# Antibody recognition of a bacterial UPF0033 domain-containing protein

Target, a bacterial UPF0033 domain-containing protein: MSEFNQELDATGLNCPLPILRCKKAMNGMEVGEVIKVIATDPGAVKDFEAYCNQTGHELLSSGEEDGKFAFLIKKN

Starting antibody Fv: VH: QVQLKESGPGLVAPSQSLSITCTVSGFDLKKRDVNWVRQPPEKGLEWLGMIYSETGTEYNSALKSRLSITKDNSKSQVFLKMNSLQTDDTARYYCAMGDSNGTLDYWGQGTLVTVSA VL: NIMMTQSPSSLAVSAGEKVTMSCKSSQSLTFLGFIKRFLAWYQQKPGQSPKLLIYWASNRDSGVPDRFTGSGSGTDFTLTINSVQTEDLAVYYCHQVMESSTFGGGTKLEIK

Structure prediction before any mutation:
Amino acid sequence: MSEFNQELDATGLNCPLPILRCKKAMNGMEVGEVIKVIATDPGAVKDFEAYCNQTGHELLSSGEEDGKFAFLIKKN
Amino acid sequence: QVQLKESGPGLVAPSQSLSITCTVSGFDLKKRDVNWVRQPPEKGLEWLGMIYSETGTEYNSALKSRLSITKDNSKSQVFLKMNSLQTDDTARYYCAMGDSNGTLDYWGQGTLVTVSA
Amino acid sequence: NIMMTQSPSSLAVSAGEKVTMSCKSSQSLTFLGFIKRFLAWYQQKPGQSPKLLIYWASNRDSGVPDRFTGSGSGTDFTLTINSVQTEDLAVYYCHQVMESSTFGGGTKLEIK
Repeated sequence: MSEFNQELDATGLNCPLPILRCKKAMNGMEVGEVIKVIATDPGAVKDFEAYCNQTGHELLSSGEEDGKFAFLIKKN
Repeated sequence: QVQLKESGPGLVAPSQSLSITCTVSGFDLKKRDVNWVRQPPEKGLEWLGMIYSETGTEYNSALKSRLSITKDNSKSQVFLKMNSLQTDDTARYYCAMGDSNGTLDYWGQGTLVTVSA
Repeated sequence: NIMMTQSPSSLAVSAGEKVTMSCKSSQSLTFLGFIKRFLAWYQQKPGQSPKLLIYWASNRDSGVPDRFTGSGSGTDFTLTINSVQTEDLAVYYCHQVMESSTFGGGTKLEIK
């Protein structure tokens, strides 16, 4: 599942700023849409897991991509 | 050697528009946010807005209808436009770089804008 | 929008004394239960641009002397200068970066 509707470049930001930016971006998305987030702070892995658990959004994937951390999140 | 420098008109008549240019060096506008902050004489700091390293802007809600922030990444310039100036818009206008923590760690020297008939 | 209230508006102390100043926000500056608090402190000496002192409420920026200590959580934050030096004459601003970024009104510190 590499398809996404929105992309957020959160590289160079320290946690938890990537989560804050992601929440702001998702407010403009429809239910069922997917956002791809790229981050460089390794703390983002744990933070996006917590974000999705707390909000009910679905974390479709979490992994490394070109030395960065990549997440796919579906808005529920 | 991060540097920011504001360049503005100095004097503006009421009801006119303000345009200020922030020229940056020592960092890439595609990698750092730039913020605008003003300070009236003998008064405190007021955040005006910011332009993200990626696409997007955020504005002070009280001023949003009068503000526009744009940039030219290739020229290392950020532009502030403010419409419908009044005398209480007289202030020193700063640009500042946003860091990885969302704080403003490098500031320009600011440029004074006086709004007077 | 998050309002920031600083107190006192001004104070004067002798060199070597301890100073405490307050910053209060209208909403919690902790995002979704994460530990970090979206609050910073800035120092502005006469005739100068503001300088970052403290980020995430309690972390000193590089080169900031140990006498500066930030503390607090939720809506109540404090900047403390344990032994004020003459060069600390400035206005101090708190700043929230959580939502539409807001500065407090400032606390002016004078040295007797």

The site centred on a target loop, T11 to P16, and the following helix, which presented hydrophobic L17, I19 and L20 beside basic R21, K23 and K24. It was bordered by a strand, E7 to D9, and a helical stretch bearing D47, Y51 and Q54.

Antibody residues carry the prefix H: (heavy chain) or L: (light chain), and unprefixed residues belong to the target. Numbering is sequential along each chain. Nothing here was measured, and every structure and outcome is a computed prediction.

## CDR-L1, CDR-H3 and the surface around P16

The first substitution, L:L32M, replaced a CDR-L1 leucine that rested against Y51. It was predicted to improve binding and was carried forward. The methionine kept the Y51 contact and also reached Q54, although H:Y52 eased away from R21 and L:W56 from N14. A longer, unbranched side chain probably followed this helical surface more easily.

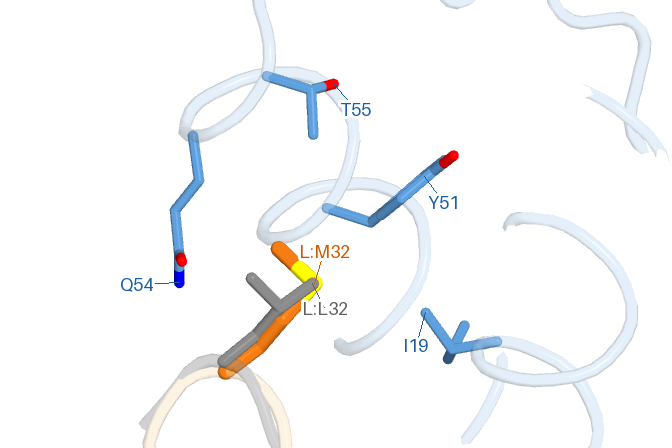
L:L32M is shown with the old side chain in gray, the new one in orange, and target residues I19, Y51, Q54 and T55 in blue. The close-ups each come from a single predicted structure, whose polar contacts are dashed; the text counts only contacts that most of the models share.

In CDR-H3, H:D99P replaced an aspartate that only grazed L13. The variant ranked far worse than the best design so far, and no reliable placement on the target emerged. Proline restricts the backbone and lacks an amide hydrogen, so it may have distorted the loop just ahead of the residues that met G12 and N14.

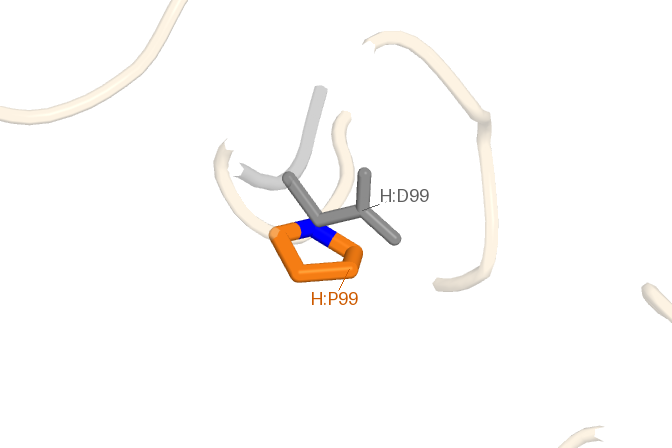
H:D99P is shown with the variant superimposed on the earlier design's pose.

H:S100Y + L:V97E altered CDR-H3 and CDR-L3 together. The serine had hydrogen-bonded to the G12 backbone and paired its own backbone with that of N14, while the valine had brushed L20 and K24. The combination was predicted to be severely damaging and left the binding geometry uncertain. Tyrosine may have crowded the target loop, or glutamate may have been poorly accommodated near L20, but their effects could not be separated.

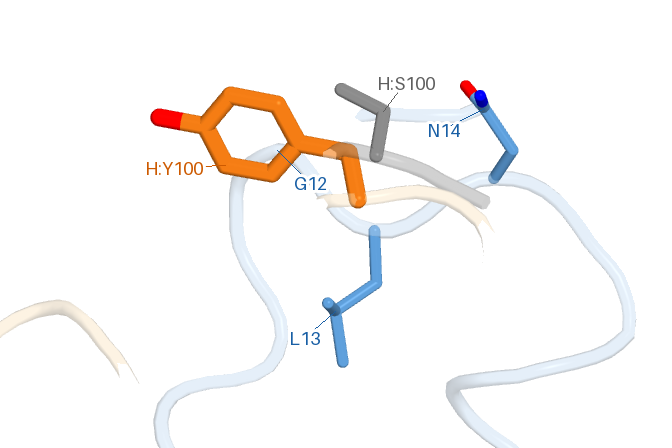
The H:S100Y substitution appears beside target residues G12, L13 and N14.

L:F38E exchanged a CDR-L1 phenylalanine that lay against P16, L17 and L20 for glutamate. This variant ranked far worse, and its complex could not be modelled with confidence. The likely cause was the loss of a ring that covered nonpolar surface, compounded by the cost of burying a carboxylate there.

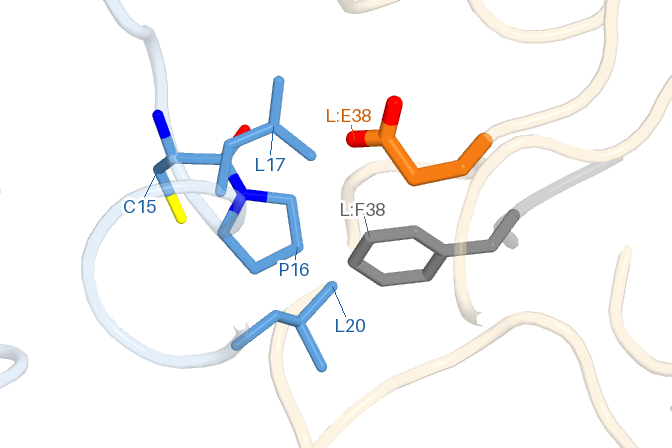
L:F38E is drawn with target residues C15, P16, L17 and L20.

Nearby, L:K36R replaced a lysine that hydrogen-bonded to the C15 backbone and leaned on P16. The substitution was predicted to be tolerated, with no clear gain, and lysine was retained. Arginine reproduced both interactions, and L:W56 regained contact with N14. Either long hydrogen-bond donor apparently served the purpose.

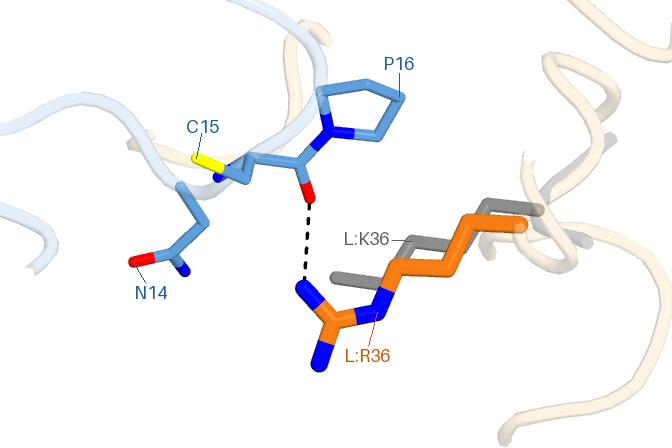
L:K36R appears with target residues N14, C15 and P16.

H:N101Q added a methylene group to the CDR-H3 asparagine that hydrogen-bonded to N14. It was predicted to impair binding. Glutamine merely skimmed N14 and L17, and neighbouring H:S100 traded its bond to the G12 backbone for one to N14. Because the amide group was unchanged, the extra length probably spoiled a closely spaced polar network.

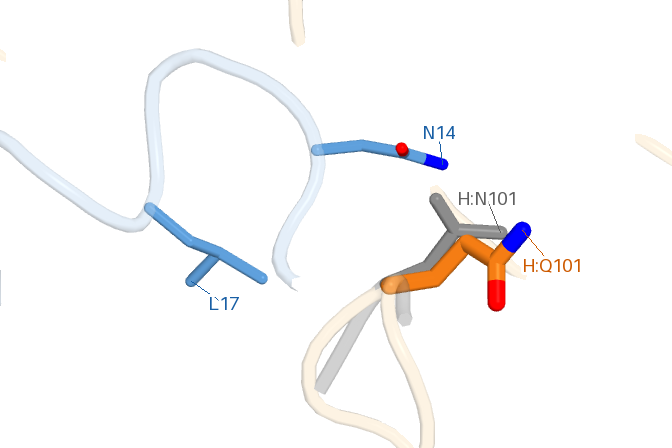
H:N101Q is shown beside target residues N14 and L17.

Back in CDR-L1, L:F31V put valine in place of a ring that contacted I19, L20 and K23. The ranking was essentially unchanged, and phenylalanine stayed. Valine sat against P16 and L20, L:M32 gained I19 and A50, and H:Y52 returned to R21. Meanwhile L:F34 lost D47, and L:K36 lost C15 and P16. These gains and losses seem to have roughly cancelled.

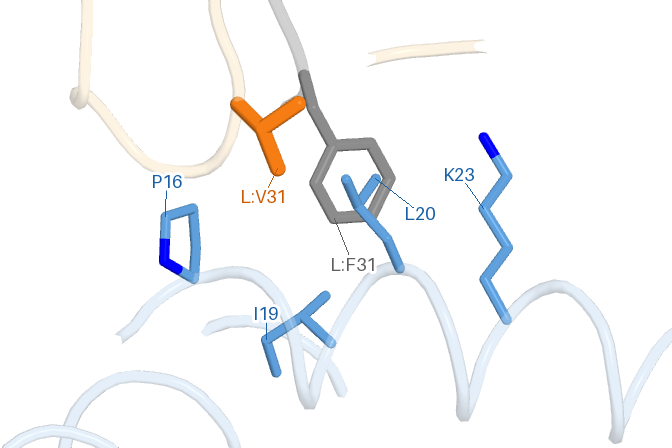
L:F31V is drawn among target residues P16, I19, L20 and K23.

## The basic side of the helix and the adjoining loop

H:Y52W enlarged a CDR-H2 aromatic residue that, in the best design so far, made only glancing contact with R21. The substitution was predicted to be advantageous and was kept alongside L:L32M. Tryptophan lay against both L8 and R21, suggesting that its broader ring bridged strand and helix. H:E54 also came into contact with D9, which placed like charges close together.

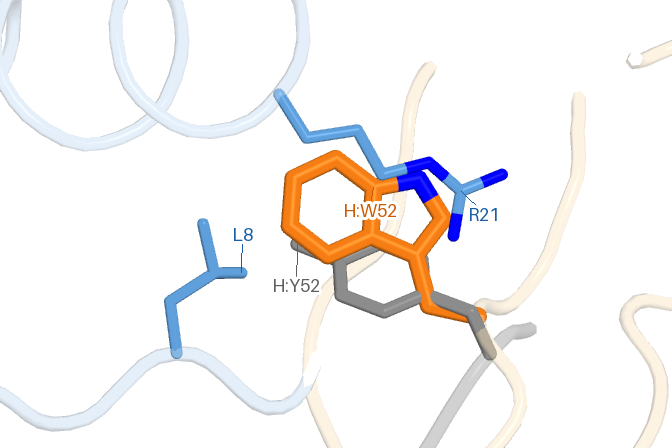
H:Y52W appears with target residues L8 and R21.

In CDR-L3, L:E99D shortened a glutamate that had no consistent partner on the target. The variant ranked about the same and was not adopted. Aspartate found no lasting contact either, so there was probably little at stake in this conservative exchange.

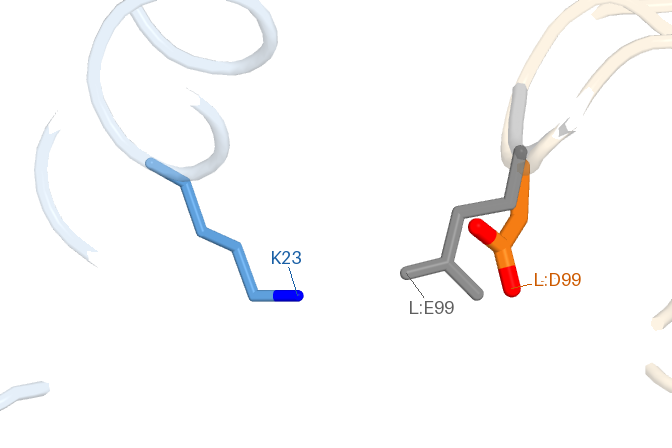
L:E99D is shown near target residue K23.

H:D33T replaced the CDR-H1 aspartate that formed a salt bridge with R21. Predicted binding was greatly impaired. Threonine made only faint contact with L13, H:E54 parted from D9, and H:S100 bonded to N14 in place of the G12 backbone. A neutral hydroxyl group was presumably a poor substitute for a carboxylate facing arginine.

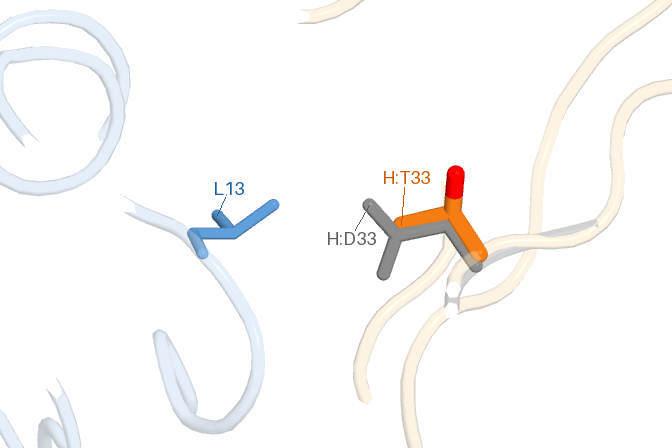
H:D33T is drawn with target residue L13, the earlier binder being superimposed on the new pose.

H:D99A returned to the CDR-H3 aspartate at the fringe of L13, this time with alanine. The variant ranked worse. Alanine touched L13 just as lightly, but the hydrogen bonds from H:S100 to the G12 backbone and from H:N101 to N14 disappeared. Together with the proline result, this suggested that the aspartate helped hold the loop in shape for its neighbours.

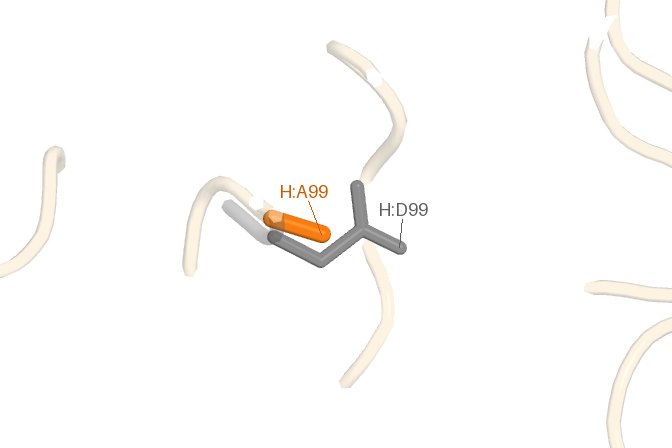
H:D99A is shown with no target residue near enough to draw.

H:W52D + H:T55N changed two CDR-H2 residues, the tryptophan spanning L8 and R21 and a threonine without persistent target contact. The pair was predicted to be highly damaging, and no trustworthy model of the complex resulted. Loss of the large ring was the more plausible cause, even though aspartate could in principle pair with R21, but neither substitution was tested alone.

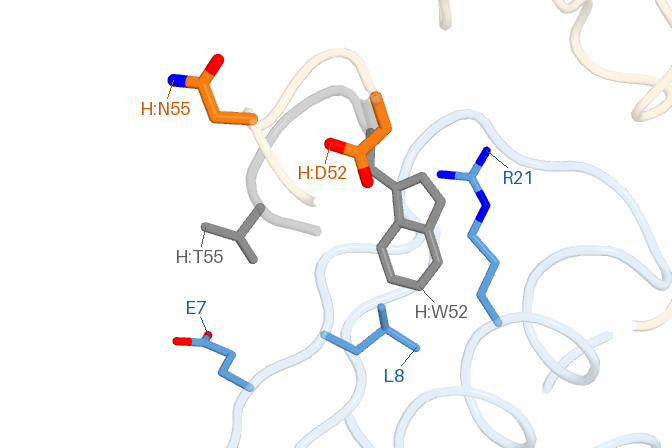
H:W52D + H:T55N appears with target residues E7, L8 and R21.

H:S100K placed lysine at the CDR-H3 serine that bonded to the backbones of G12 and N14. It ranked worse than the best design so far. The main-chain bond to N14 survived, but lysine simply rested on G12 without hydrogen-bonding to it. A short hydroxyl side chain seemed to suit this close approach, which was also consistent with the earlier variant containing tyrosine here.

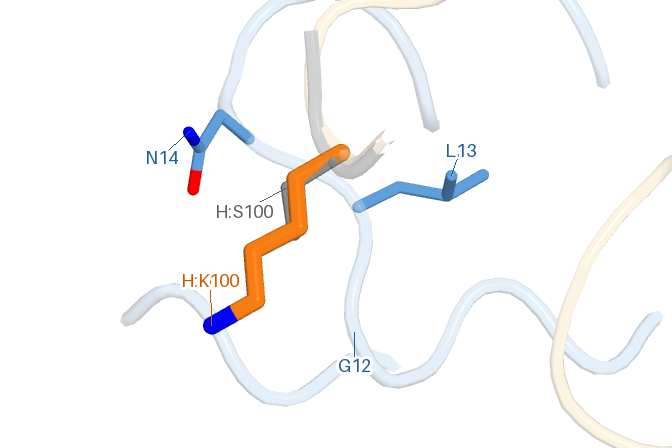
H:S100K is drawn beside target residues G12, L13 and N14.

With H:D33A, the aspartate paired with R21 was cut back to alanine. The predicted damage was large. Alanine held no stable contact, the antibody shifted on the target, H:W52 lost L8, and H:E54 left D9. Since threonine and alanine both fared badly, the salt bridge probably anchored this side of the interface.

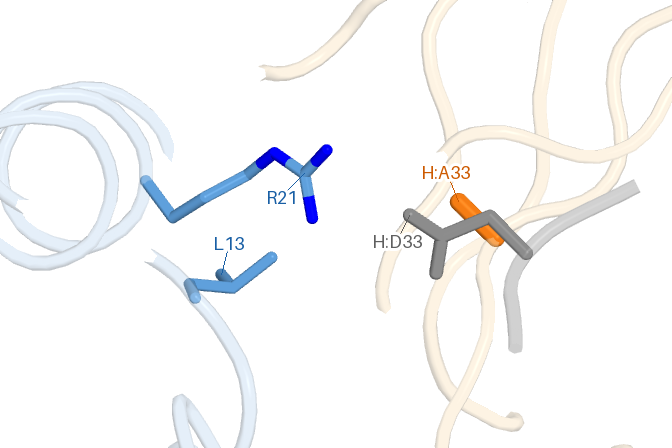
H:D33A is shown with target residues L13 and R21.

## The strand at D9 and the patch at P16 and L17

H:S53I + H:E54D altered adjacent CDR-H2 residues. The serine had lacked a regular target contact, and the glutamate had lain against the similarly charged D9. This variant ranked far better and became the best design so far. Both new residues contacted D9, with H:D54 hydrogen-bonding to its backbone, and the close approach of like charges was gone. Added packing, the new bond and reduced repulsion may all have helped, and the gain could not be assigned to either substitution.

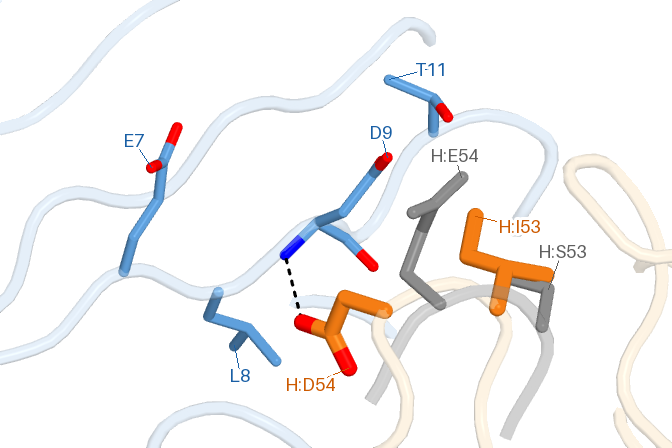
H:S53I + H:E54D appears with target residues E7, L8, D9 and T11.

L:F34L replaced a CDR-L1 phenylalanine that touched P16 and D47. It was predicted to be tolerated without offering an advantage, so phenylalanine remained. Leucine kept P16 and gave up D47, which implied that the ring's reach to D47 added little.

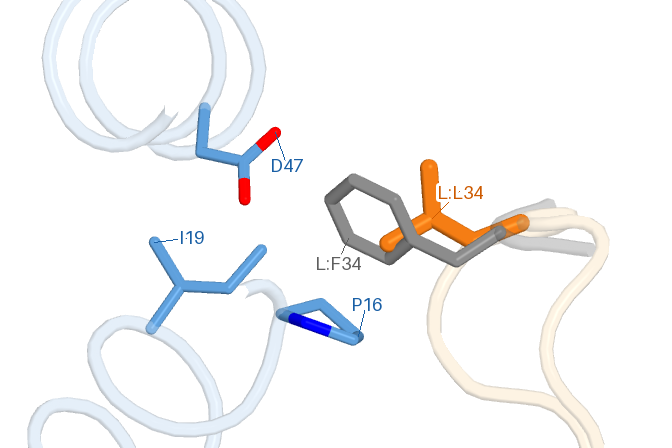
L:F34L is drawn with target residues P16, I19 and D47.

H:G102L introduced a side chain at a CDR-H3 glycine that had scarcely met L17. The variant ranked far worse. Leucine did settle against L17, but H:S100 lost its bond to the G12 backbone. The loop may have needed glycine's small size or backbone freedom more than the added hydrophobic contact.

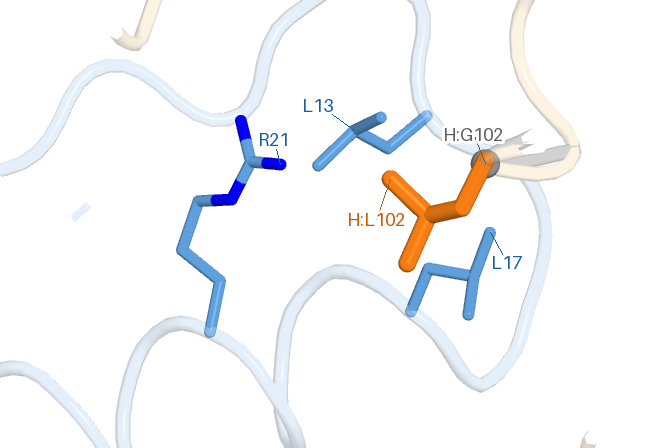
H:G102L is shown among target residues L13, L17 and R21.

## The interface as a whole

The best design overall carried L:L32M + H:Y52W + H:S53I + H:E54D. It ranked far better than the starting antibody, and its interface was predicted with confidence.

Final sequence: VH: QVQLKESGPGLVAPSQSLSITCTVSGFDLKKRDVNWVRQPPEKGLEWLGMIWIDTGTEYNSALKSRLSITKDNSKSQVFLKMNSLQTDDTARYYCAMGDSNGTLDYWGQGTLVTVSA VL: NIMMTQSPSSLAVSAGEKVTMSCKSSQSLTFMGFIKRFLAWYQQKPGQSPKLLIYWASNRDSGVPDRFTGSGSGTDFTLTINSVQTEDLAVYYCHQVMESSTFGGGTKLEIK

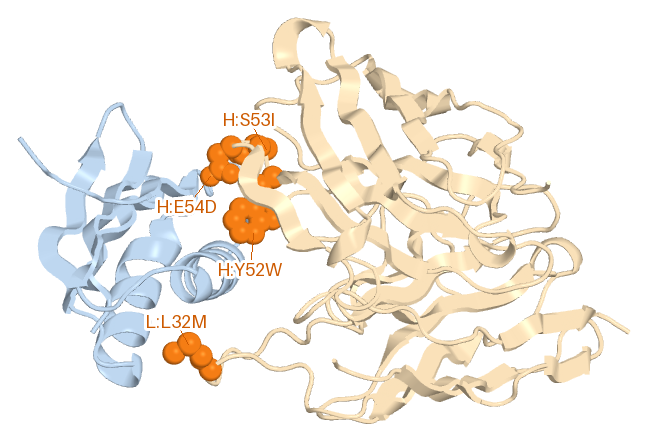
The final complex is shown with the target in pale blue, the antibody in pale orange, and side chains that differ from the start as orange spheres.

On the heavy chain, the predictions favored an aspartate at H:33 opposite R21 and a broad aromatic ring at H:52 across L8 and R21. Beside D9, they favored isoleucine and aspartate together at H:53 and H:54. The target loop at G12 and N14 was best matched by short polar side chains, H:S100 and H:N101, apparently supported by H:D99 and H:G102. A salt bridge from H:E58 to K24 was also modelled but never tested by substitution.

On the light chain, they favored nonpolar cover for P16, L17 and L20 from L:F38, a flexible methionine at L:32 reaching Y51 and Q54, and either lysine or arginine at L:36. Smaller hydrophobic residues were tolerated at L:31 and L:34. The changes to avoid, by these predictions, were removing the acidic partner of R21, replacing the rings at L:38 or probably H:52 with acids, and lengthening, stiffening or trimming the CDR-H3 residues that faced the target loop.